# Variants of a nanobody against a bacterial DUF2185 domain-containing protein

Target sequence: MSLFNLFGKGKNDQNKPEFKFNDPENKAVFTCNHVVDEKCPILYASHDTDGDWQFLCGGNDHTEENAKLISLKNAVELDNTLNELFEMPIGVGAERNGIGGKWEPFRL

Starting nanobody sequence: QLQLVESGGGLVQAGGSMRLSCAASGSISGYLMGWHRQAPGKQRELVAAIGPQVIYPDDSVKGRFTISRDNTKNTVYLQMNSLKVEDTAVYYCARIKFGGSFPNYWGQGTQVTVSS

In silico complex, binder last:
């Protein structure tokens, strides 16, 4: 029996983020370049009446020039706390002050 | 209030082509515009969007469909080539809300039916 198994107990929990949304994993969702390019935290979410999702930073300067499209799976991989919103109905948005913070809902 | 009116839909055989047009009652310059579709029994899905860049959500239509705009005519287009039966849907033009509080604007839709 080897006693030098210092890292042989690499318990990988498979590091696959759960995906709790009922939408397909490949569903296109909107985000902003601040999230994708500048790594800003996702602090705003919306579930539009047409079924589209948006996951944005908390900034005030969102225009068509910032728009990016990613898969819903990729959004969850960026931040798995988005799974908390899996039951958020259409016509509702949510905001929070930081990753892991409480989502505060509002009507769109 | 912006109005969007789609045209160009109809019946087409598989392998064929069709061009959809979306006429806006006001300026579309500076707005994110898109085409969505909804097949019977399915969720409405984004087909393509156009802002400063063209955005395609997945590969199923990439290379077959082309979104474009003519801001001088306040018109958005969807050129659809190599049509498949699974492309059968109602196609909707939209001015897409992004991050703001203004509403989405939708057209009434135009039916595209691809027959084998």
């Amino acid at each position: 029996m080897s006693l030098f198994n210092l890292f042989g107990k690499g318990k990988n929990d498979q590091n696959k983020p759960e995906f709790k949304f009922n939408d397909p994993e490949n569903k296109a969702v909107f985000t902003c370049n601040h999230v994708v390019d500048e790594k800003c935290p996702i602090l705003y979410a919306s579930h539009d009446t047409d079924g589209d999702w948006q996951f944005l930073c908390g900034g005030n300067d969102h225009t068509e020039e910032n728009a990016k499209l990613i898969s819903l799976k990729n959004a969850v991989e960026l931040d798995n706390t988005l799974n908390e919103l899996f039951e958020m109905p259409i016509g509702v948005g949510a905001e929070r002050n930081g990753i892991g913070g409480k989502w505060e809902p509002f009507r769109l | 209030q912006l109005q969007l009116v789609e045209s160009g839909g109809g019946l087409v055989q598989a392998g064929g082509s069709m061009r959809l047009s979306c006429a806006a009652s006001g300026s579309i310059s500076g707005y994110l515009m898109g085409w969505h579709r909804q097949a019977p029994g399915k969720q409405r899905e984004l087909v393509a969007a156009i802002g400063p860049q063209v955005i395609y959500p997945d590969d199923s239509v990439k290379g077959r469909f082309t979104i474009s705009r003519d801001n001088t005519k306040n018109t958005v287009y969807l050129q659809m080539n190599s049509l498949k039966v699974e492309d059968t849907a109602v196609y909707y033009c939209a001015r897409i809300k992004f991050g703001g509080s203004f509403p989405n604007y939708w057209g009434q839709g135009t039916q595209v039916t691809v027959s084998s």

All structures and outcomes here are predictions, scored by computer and untested by experiment.

## Phe98 to Leu, Gly99 to Tyr

Q: In the binder's CDR3 loop, Phe98 nestles among the target's Phe30, Thr31, Cys32, Leu56, His62, Thr63, Asn66 and Ala67, while Gly99 makes a backbone hydrogen bond to target Gln54. What happens with leucine in place of Phe98 and tyrosine in place of Gly99?

A: Predicted affinity falls, and the starting design remains the baseline. No reliable pose emerges, but leucine may underfill the pocket, or tyrosine may crowd its edge.

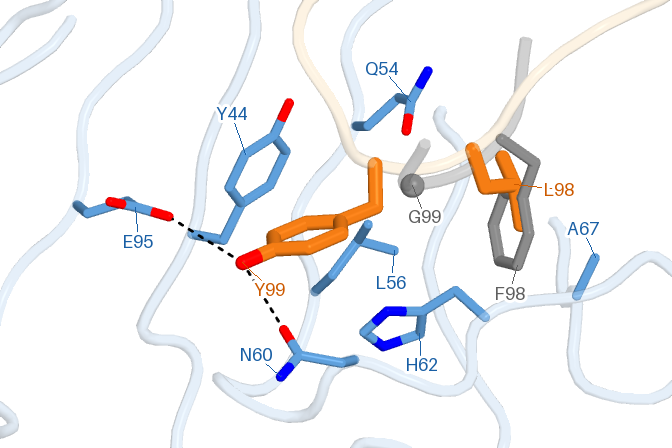
Leu98 and Tyr99 near target Gln54, Leu56 and His62, with old side chains gray, new ones orange and target residues blue. These views use one predicted model apiece and draw its polar contacts as dashes; the description keeps to bonds found in a majority of the models.

## Tyr31 to Pro, Pro57 to Tyr

Q: Tyr31 in CDR1 grazes target Glu64, and Pro57 in CDR2 rests on target Ala28 and Leu69. How about proline in place of Tyr31 and tyrosine in place of Pro57?

A: The pair is predicted to be tolerated, but is not kept. Tyr57 finds no stable partner, while binder Tyr56 takes over Ala28 and Leu69, which may compensate.

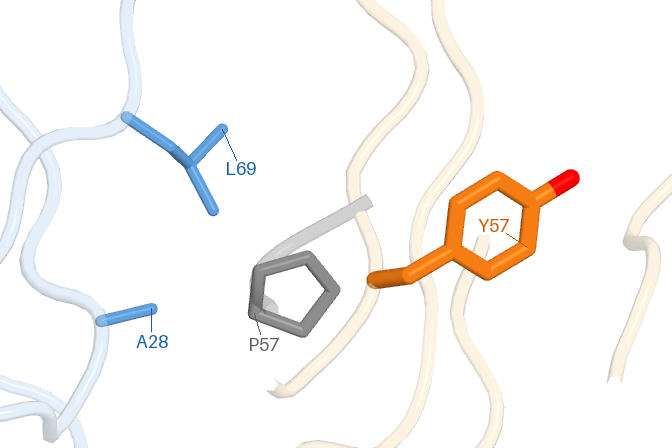
Tyrosine in place of Pro57, with target Ala28 and Leu69.

## Gly99 to Asn, Asn104 to His

Q: Gly99 and Asn104 hydrogen-bond to target Gln54 and Asp48, respectively. What follows from asparagine in place of Gly99 and histidine in place of Asn104?

A: This variant is inferior by the score. Its placement is uncertain, and either swap could be responsible.

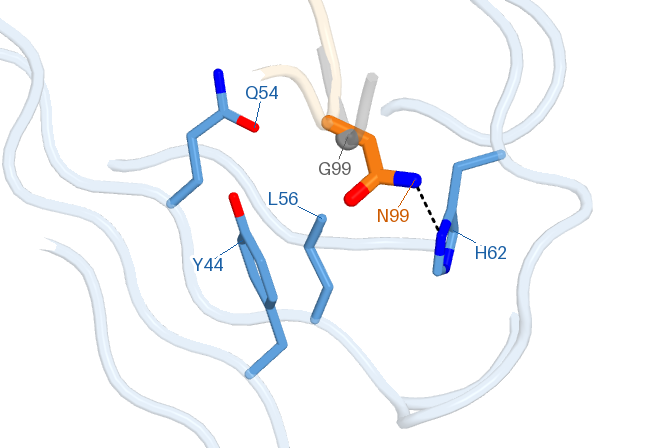
Asparagine in place of Gly99, with target Tyr44, Gln54, Leu56 and His62.

## Phe98 to Lys

Q: Phe98 fills the pocket around target Phe30 and Leu56. What does lysine in place of Phe98 do?

A: It is expected to reduce affinity sharply. There is no dependable pose, but burying a charge among largely nonpolar neighbours is probably costly.

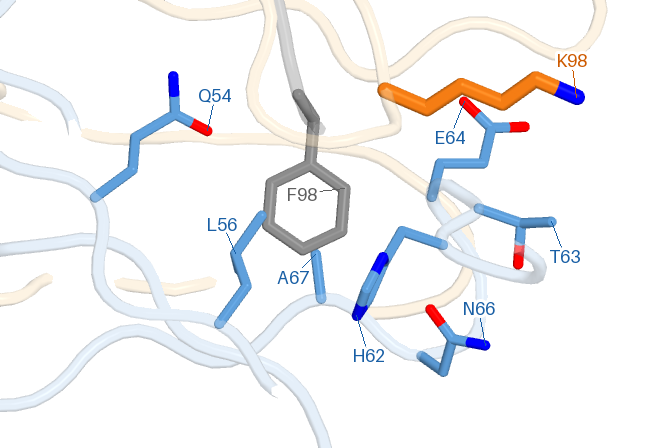
Lysine in place of Phe98, with target Leu56, His62 and Ala67.

## Gly30 to Tyr, Ile96 to Met

Q: Binder Gly30 skims target Glu64, and Ile96 leans on target Phe30. What about tyrosine in place of Gly30 and methionine in place of Ile96?

A: Together they are predicted to be damaging. The modelled complex is too uncertain to show why.

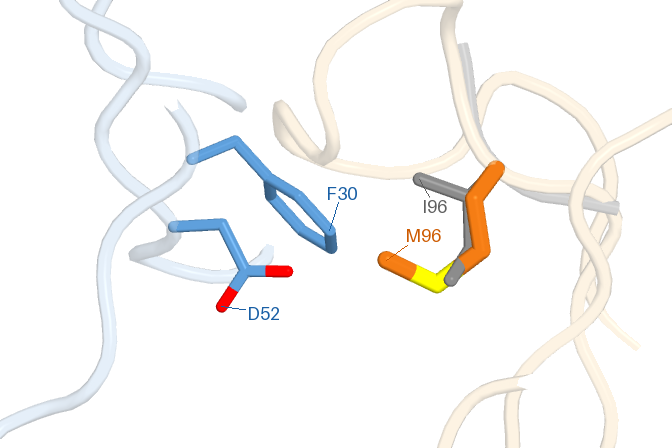
Methionine in place of Ile96, overlaid on the baseline pose with target Phe30 and Asp52.

## Leu32 to Met, Phe98 to Tyr

Q: Leu32 in CDR1 touches target Phe30, Glu64 and Ala67, beside the pocket holding Phe98. How do methionine in place of Leu32 and tyrosine in place of Phe98 fare?

A: Predicted affinity falls, with no trustworthy pose. The pocket may lack room for a hydroxyl, though methionine could also be the cause.

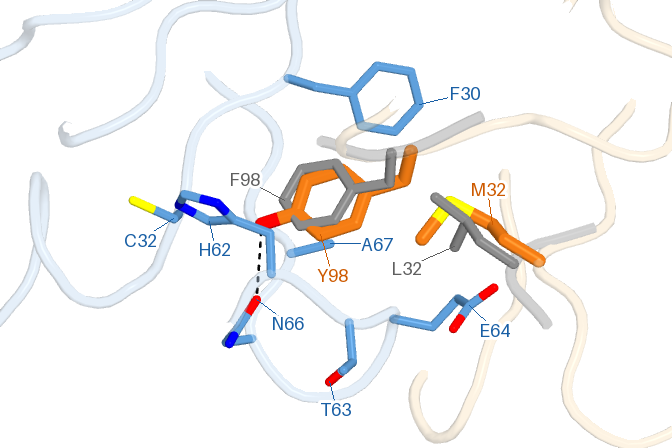
Met32 and Tyr98, with target Phe30, Cys32, His62 and Ala67.

## Ile55 to Leu, Pro57 to Ile

Q: Ile55 and Pro57 both meet target Leu69, and Pro57 also reaches target Ala28. What comes of leucine in place of Ile55 and isoleucine in place of Pro57?

A: The variant is superior by the score and becomes the baseline. Neither new residue holds a steady contact. Instead, binder Val54 meets target Ala67 and Leu69, and binder Tyr56 meets target Ala28, suggesting that CDR2 settles differently on this nonpolar patch.

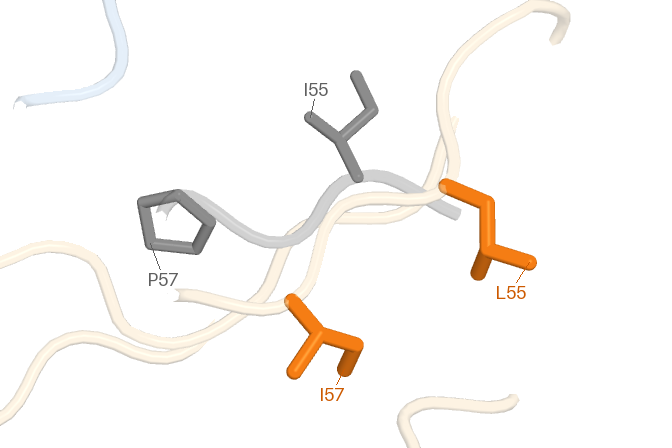
Leu55 and Ile57, with the old binder overlaid on the new pose and no target residue close enough to draw.

## Ser101 to Tyr

Q: Ser101 in CDR3 lies against target Leu108. Does tyrosine in place of Ser101 matter?

A: Predicted affinity hardly moves, and serine stays. The ring finds no lasting contact, so its extra surface probably goes unused.

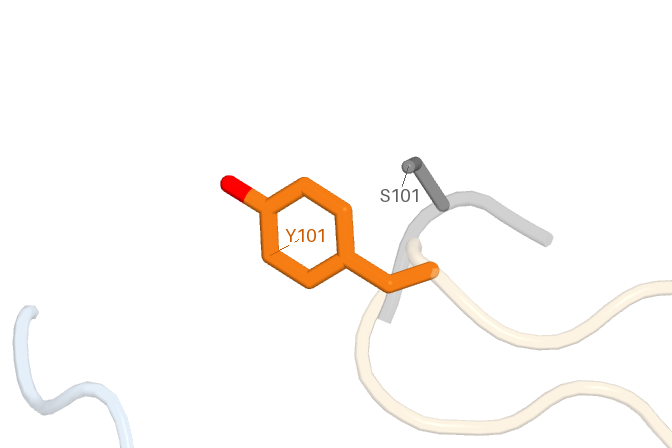
Tyrosine in place of Ser101, with the old binder overlaid on the new pose and no target residue in range.

## Tyr56 to Ala, Phe98 to Tyr

Q: Binder Tyr56 now covers target Ala28 and Leu69, and Phe98 occupies its pocket. What about alanine in place of Tyr56 and tyrosine in place of Phe98?

A: The pair is predicted to be severely damaging, and the pose is unresolved. Lost CDR2 packing may compound an awkward fit in the pocket.

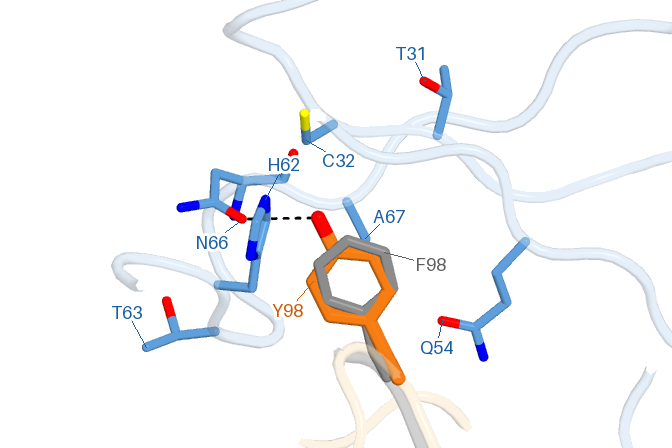
Tyrosine in place of Phe98, with target Thr31, Cys32, His62 and Asn66.

## Gly100 to Arg

Q: Gly100 only brushes target Tyr44 and Gln54. What does arginine in place of Gly100 do?

A: It is expected to enhance affinity and joins the baseline. Arginine lies against target Tyr44 and forms a salt bridge with target Glu95, so its reach and positive charge likely explain the gain.

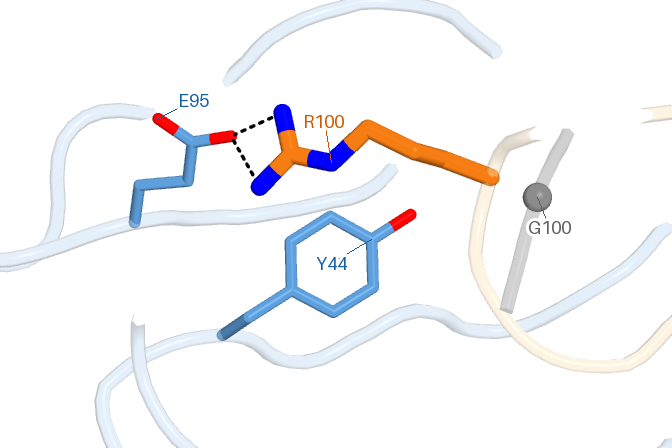
Arginine in place of Gly100, with target Tyr44 and Glu95.

## Lys97 to Gln

Q: Lys97 makes a backbone hydrogen bond to target Gln54. How does glutamine in place of Lys97 fare?

A: The score is about level, and lysine stays. The bond survives, presumably because it needs no particular side chain.

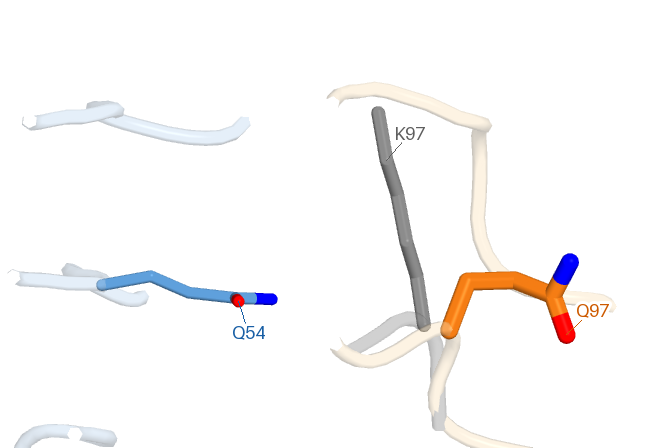
Glutamine in place of Lys97, with target Gln54.

## Gly99 to Leu, Arg100 to Lys

Q: Gly99 bonds to target Gln54, and Arg100 engages target Tyr44 and Glu95. What happens with leucine in place of Gly99 and lysine in place of Arg100?

A: Predicted affinity falls steeply. Leucine touches target His62 but loses the backbone bond, while the shorter lysine keeps Tyr44 without the salt bridge. Either loss could matter.

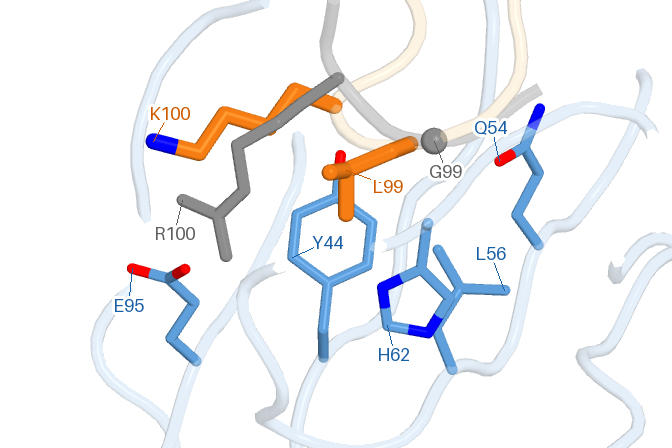
Leu99 and Lys100, with target Tyr44, Gln54, His62 and Glu95.

## Ala49 to Ile

Q: Ala49 in CDR2 scarcely reaches target Leu69. What about isoleucine in place of Ala49?

A: The swap is predicted to be tolerated, and the baseline stands. Isoleucine meets target Phe30 and Leu69, but losses elsewhere, including the bond from binder His36 to target Asp52, may cancel the benefit.

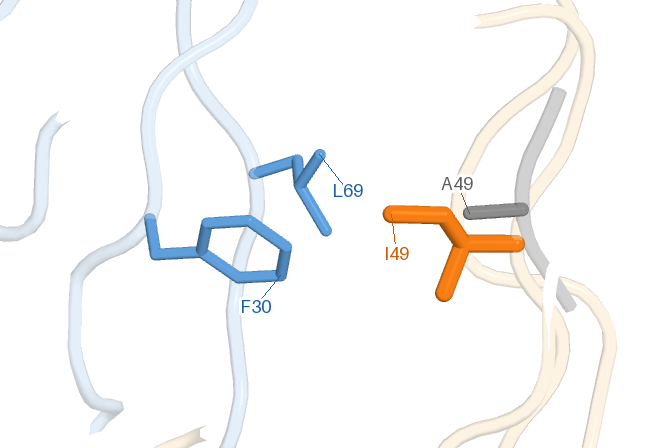
Isoleucine in place of Ala49, with target Phe30 and Leu69.

## Gln53 to Ser, Ile57 to Pro

Q: Binder Gln53 hydrogen-bonds to the target's Lys68 and Glu65 backbone, while Ile57 has no steady partner. What follows from serine in place of Gln53 and proline in place of Ile57?

A: Predicted affinity rises, and both swaps carry forward. Serine makes no stable contact, but proline reclaims target Ala28 and Leu69 from binder Tyr56, and framework Leu46 regains Leu69. Better seating may outweigh the lost bonds, though neither swap is tested alone.

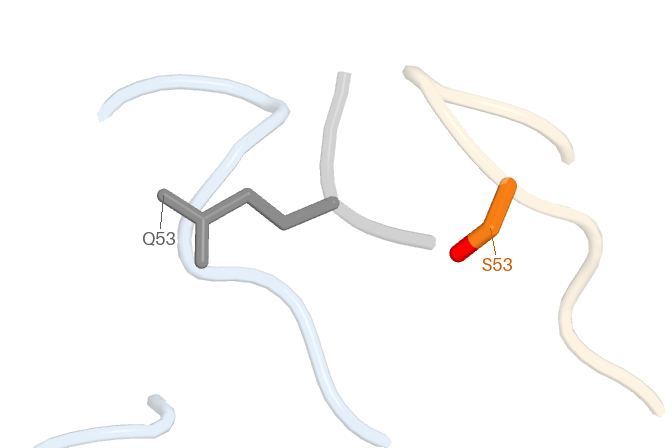
Serine in place of Gln53, with the old binder overlaid on the new pose and no target residue near enough to show.

## Gly51 to Arg, Ile96 to Leu

Q: Gly51 lightly touches target Glu64, and Ile96 rests on target Phe30. How do arginine in place of Gly51 and leucine in place of Ile96 fare?

A: This variant is far inferior by the score and has no reliable pose. Arginine may crowd CDR2, or leucine may fit Phe30 poorly.

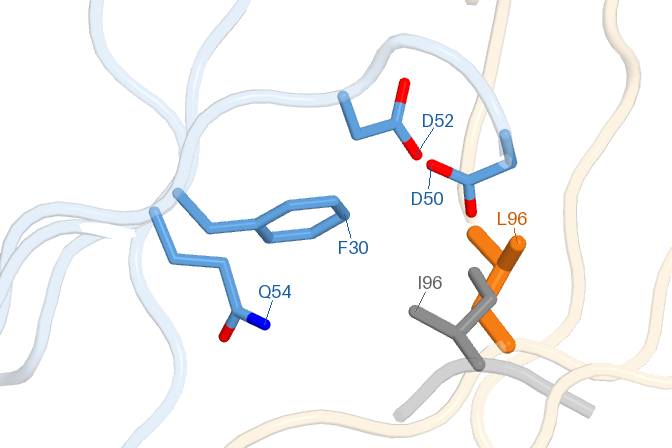
Leucine in place of Ile96, with target Phe30, Asp50, Asp52 and Gln54.

## Phe98 to Leu, Phe102 to Gly

Q: Phe98 fills its pocket, whereas Phe102 has no steady hold on the target. What about leucine in place of Phe98 and glycine in place of Phe102?

A: The pair is expected to reduce affinity. Leucine retains only target Phe30, His62 and Ala67, suggesting a partly empty pocket.

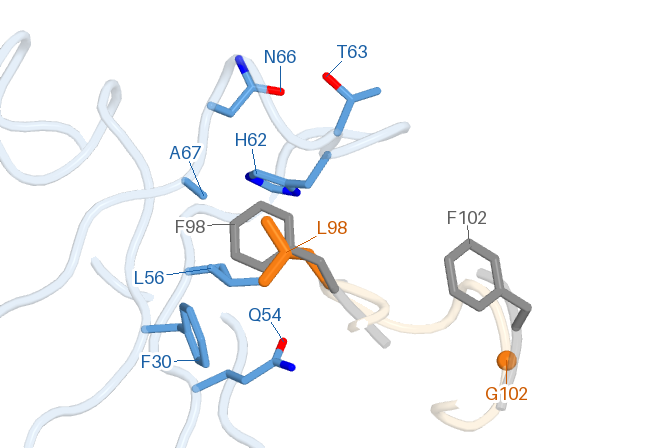
Leu98 and Gly102, with target Phe30, Leu56, His62 and Ala67.

## Tyr31 to Lys, Lys97 to Gly

Q: Tyr31 grazes target Glu64. Besides its backbone bond, Lys97 now hydrogen-bonds to target Tyr44 and Ser46 and forms a salt bridge with target Asp48. What comes of lysine in place of Tyr31 and glycine in place of Lys97?

A: Predicted affinity is essentially unchanged, and neither swap is kept. Glycine preserves only the backbone bond to target Gln54, but binder Phe102 settles onto target Ser46 and Leu108, perhaps compensating.

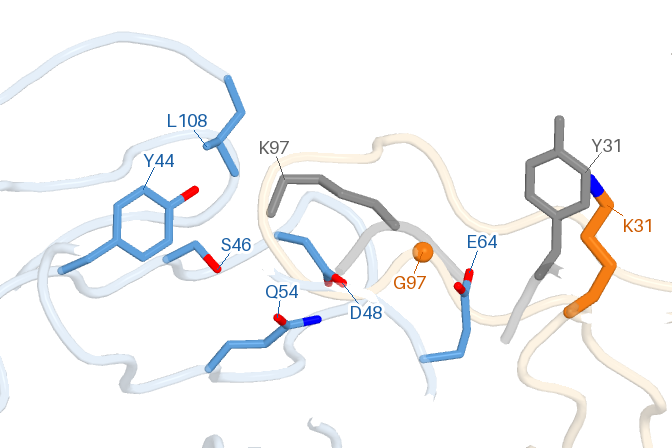
Lys31 and Gly97, with target Tyr44, Ser46, Asp48, Gln54 and Glu64.

## Phe98 to Leu

Q: Phe98 still spans the pocket from target Phe30 to His62. What does leucine in place of Phe98 do alone?

A: It is predicted to be highly damaging. Contacts with target Thr31, Cys32, Leu56, Thr63 and Asn66 vanish, implying that the pocket needs the ring's size and shape. The contacts do not explain why the loss is milder alongside Gly102.

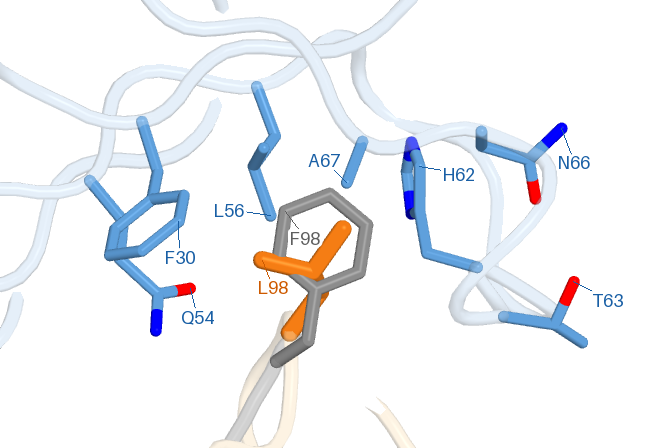
Leucine in place of Phe98, with target Phe30, Leu56, Thr63 and Asn66.

## Gly30 to Ala, Lys97 to Asn

Q: Binder Gly30 skims target Glu64, and Lys97 engages target Tyr44, Ser46, Asp48 and Gln54. What happens with alanine in place of Gly30 and asparagine in place of Lys97?

A: Predicted affinity falls. Asparagine keeps just the backbone bond to Gln54, and binder Gly99 and Arg100 lose contacts with target Tyr44. Since other replacements for Lys97 are tolerated, a shifted CDR3 or the alanine may be responsible.

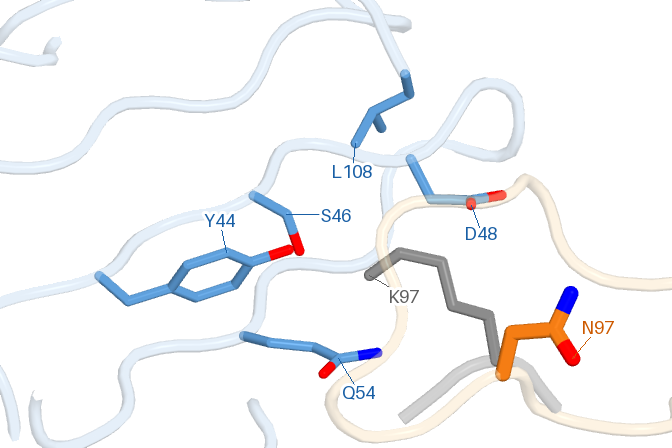
Asparagine in place of Lys97, with target Tyr44, Ser46, Asp48 and Gln54.

## The resulting design

The best variant carries serine in place of Gln53, leucine in place of Ile55 and arginine in place of Gly100, with Pro57 restored. It is far superior to the start by the score, and its interface is confidently modelled.

Final sequence: QLQLVESGGGLVQAGGSMRLSCAASGSISGYLMGWHRQAPGKQRELVAAIGPSVLYPDDSVKGRFTISRDNTKNTVYLQMNSLKVEDTAVYYCARIKFGRSFPNYWGQGTQVTVSS

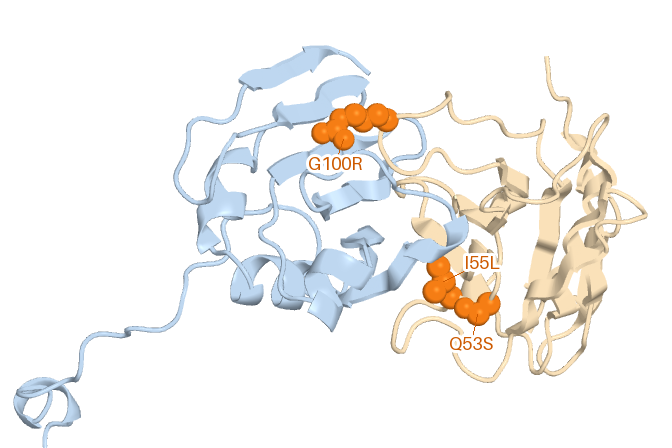
The whole complex, with the target pale blue, the binder pale orange and side chains that differ from the start as orange spheres.

## What this target wants from a binder

The predictions favor a CDR3 with phenylalanine at 98 filling the pocket, glycine at 99 bonding through its backbone to target Gln54 and Tyr44, and arginine at 100 reaching target Glu95. They also favor nonpolar cover for the target's Ala28, Phe30, Ala67 and Leu69, supplied here by binder Leu32, Leu46, Leu55, Pro57 and Ile96. Binder positions 31, 49 and 101 appear more forgiving, and 97 accepts glutamine or glycine in the settings tried.

The clearest swaps to avoid are leucine and lysine at 98. Variants with tyrosine there, with Ile96 replaced, or with side chains added at binder Gly30, Gly51 or Gly99 also lower predicted affinity, although each of those swaps is seen only alongside another.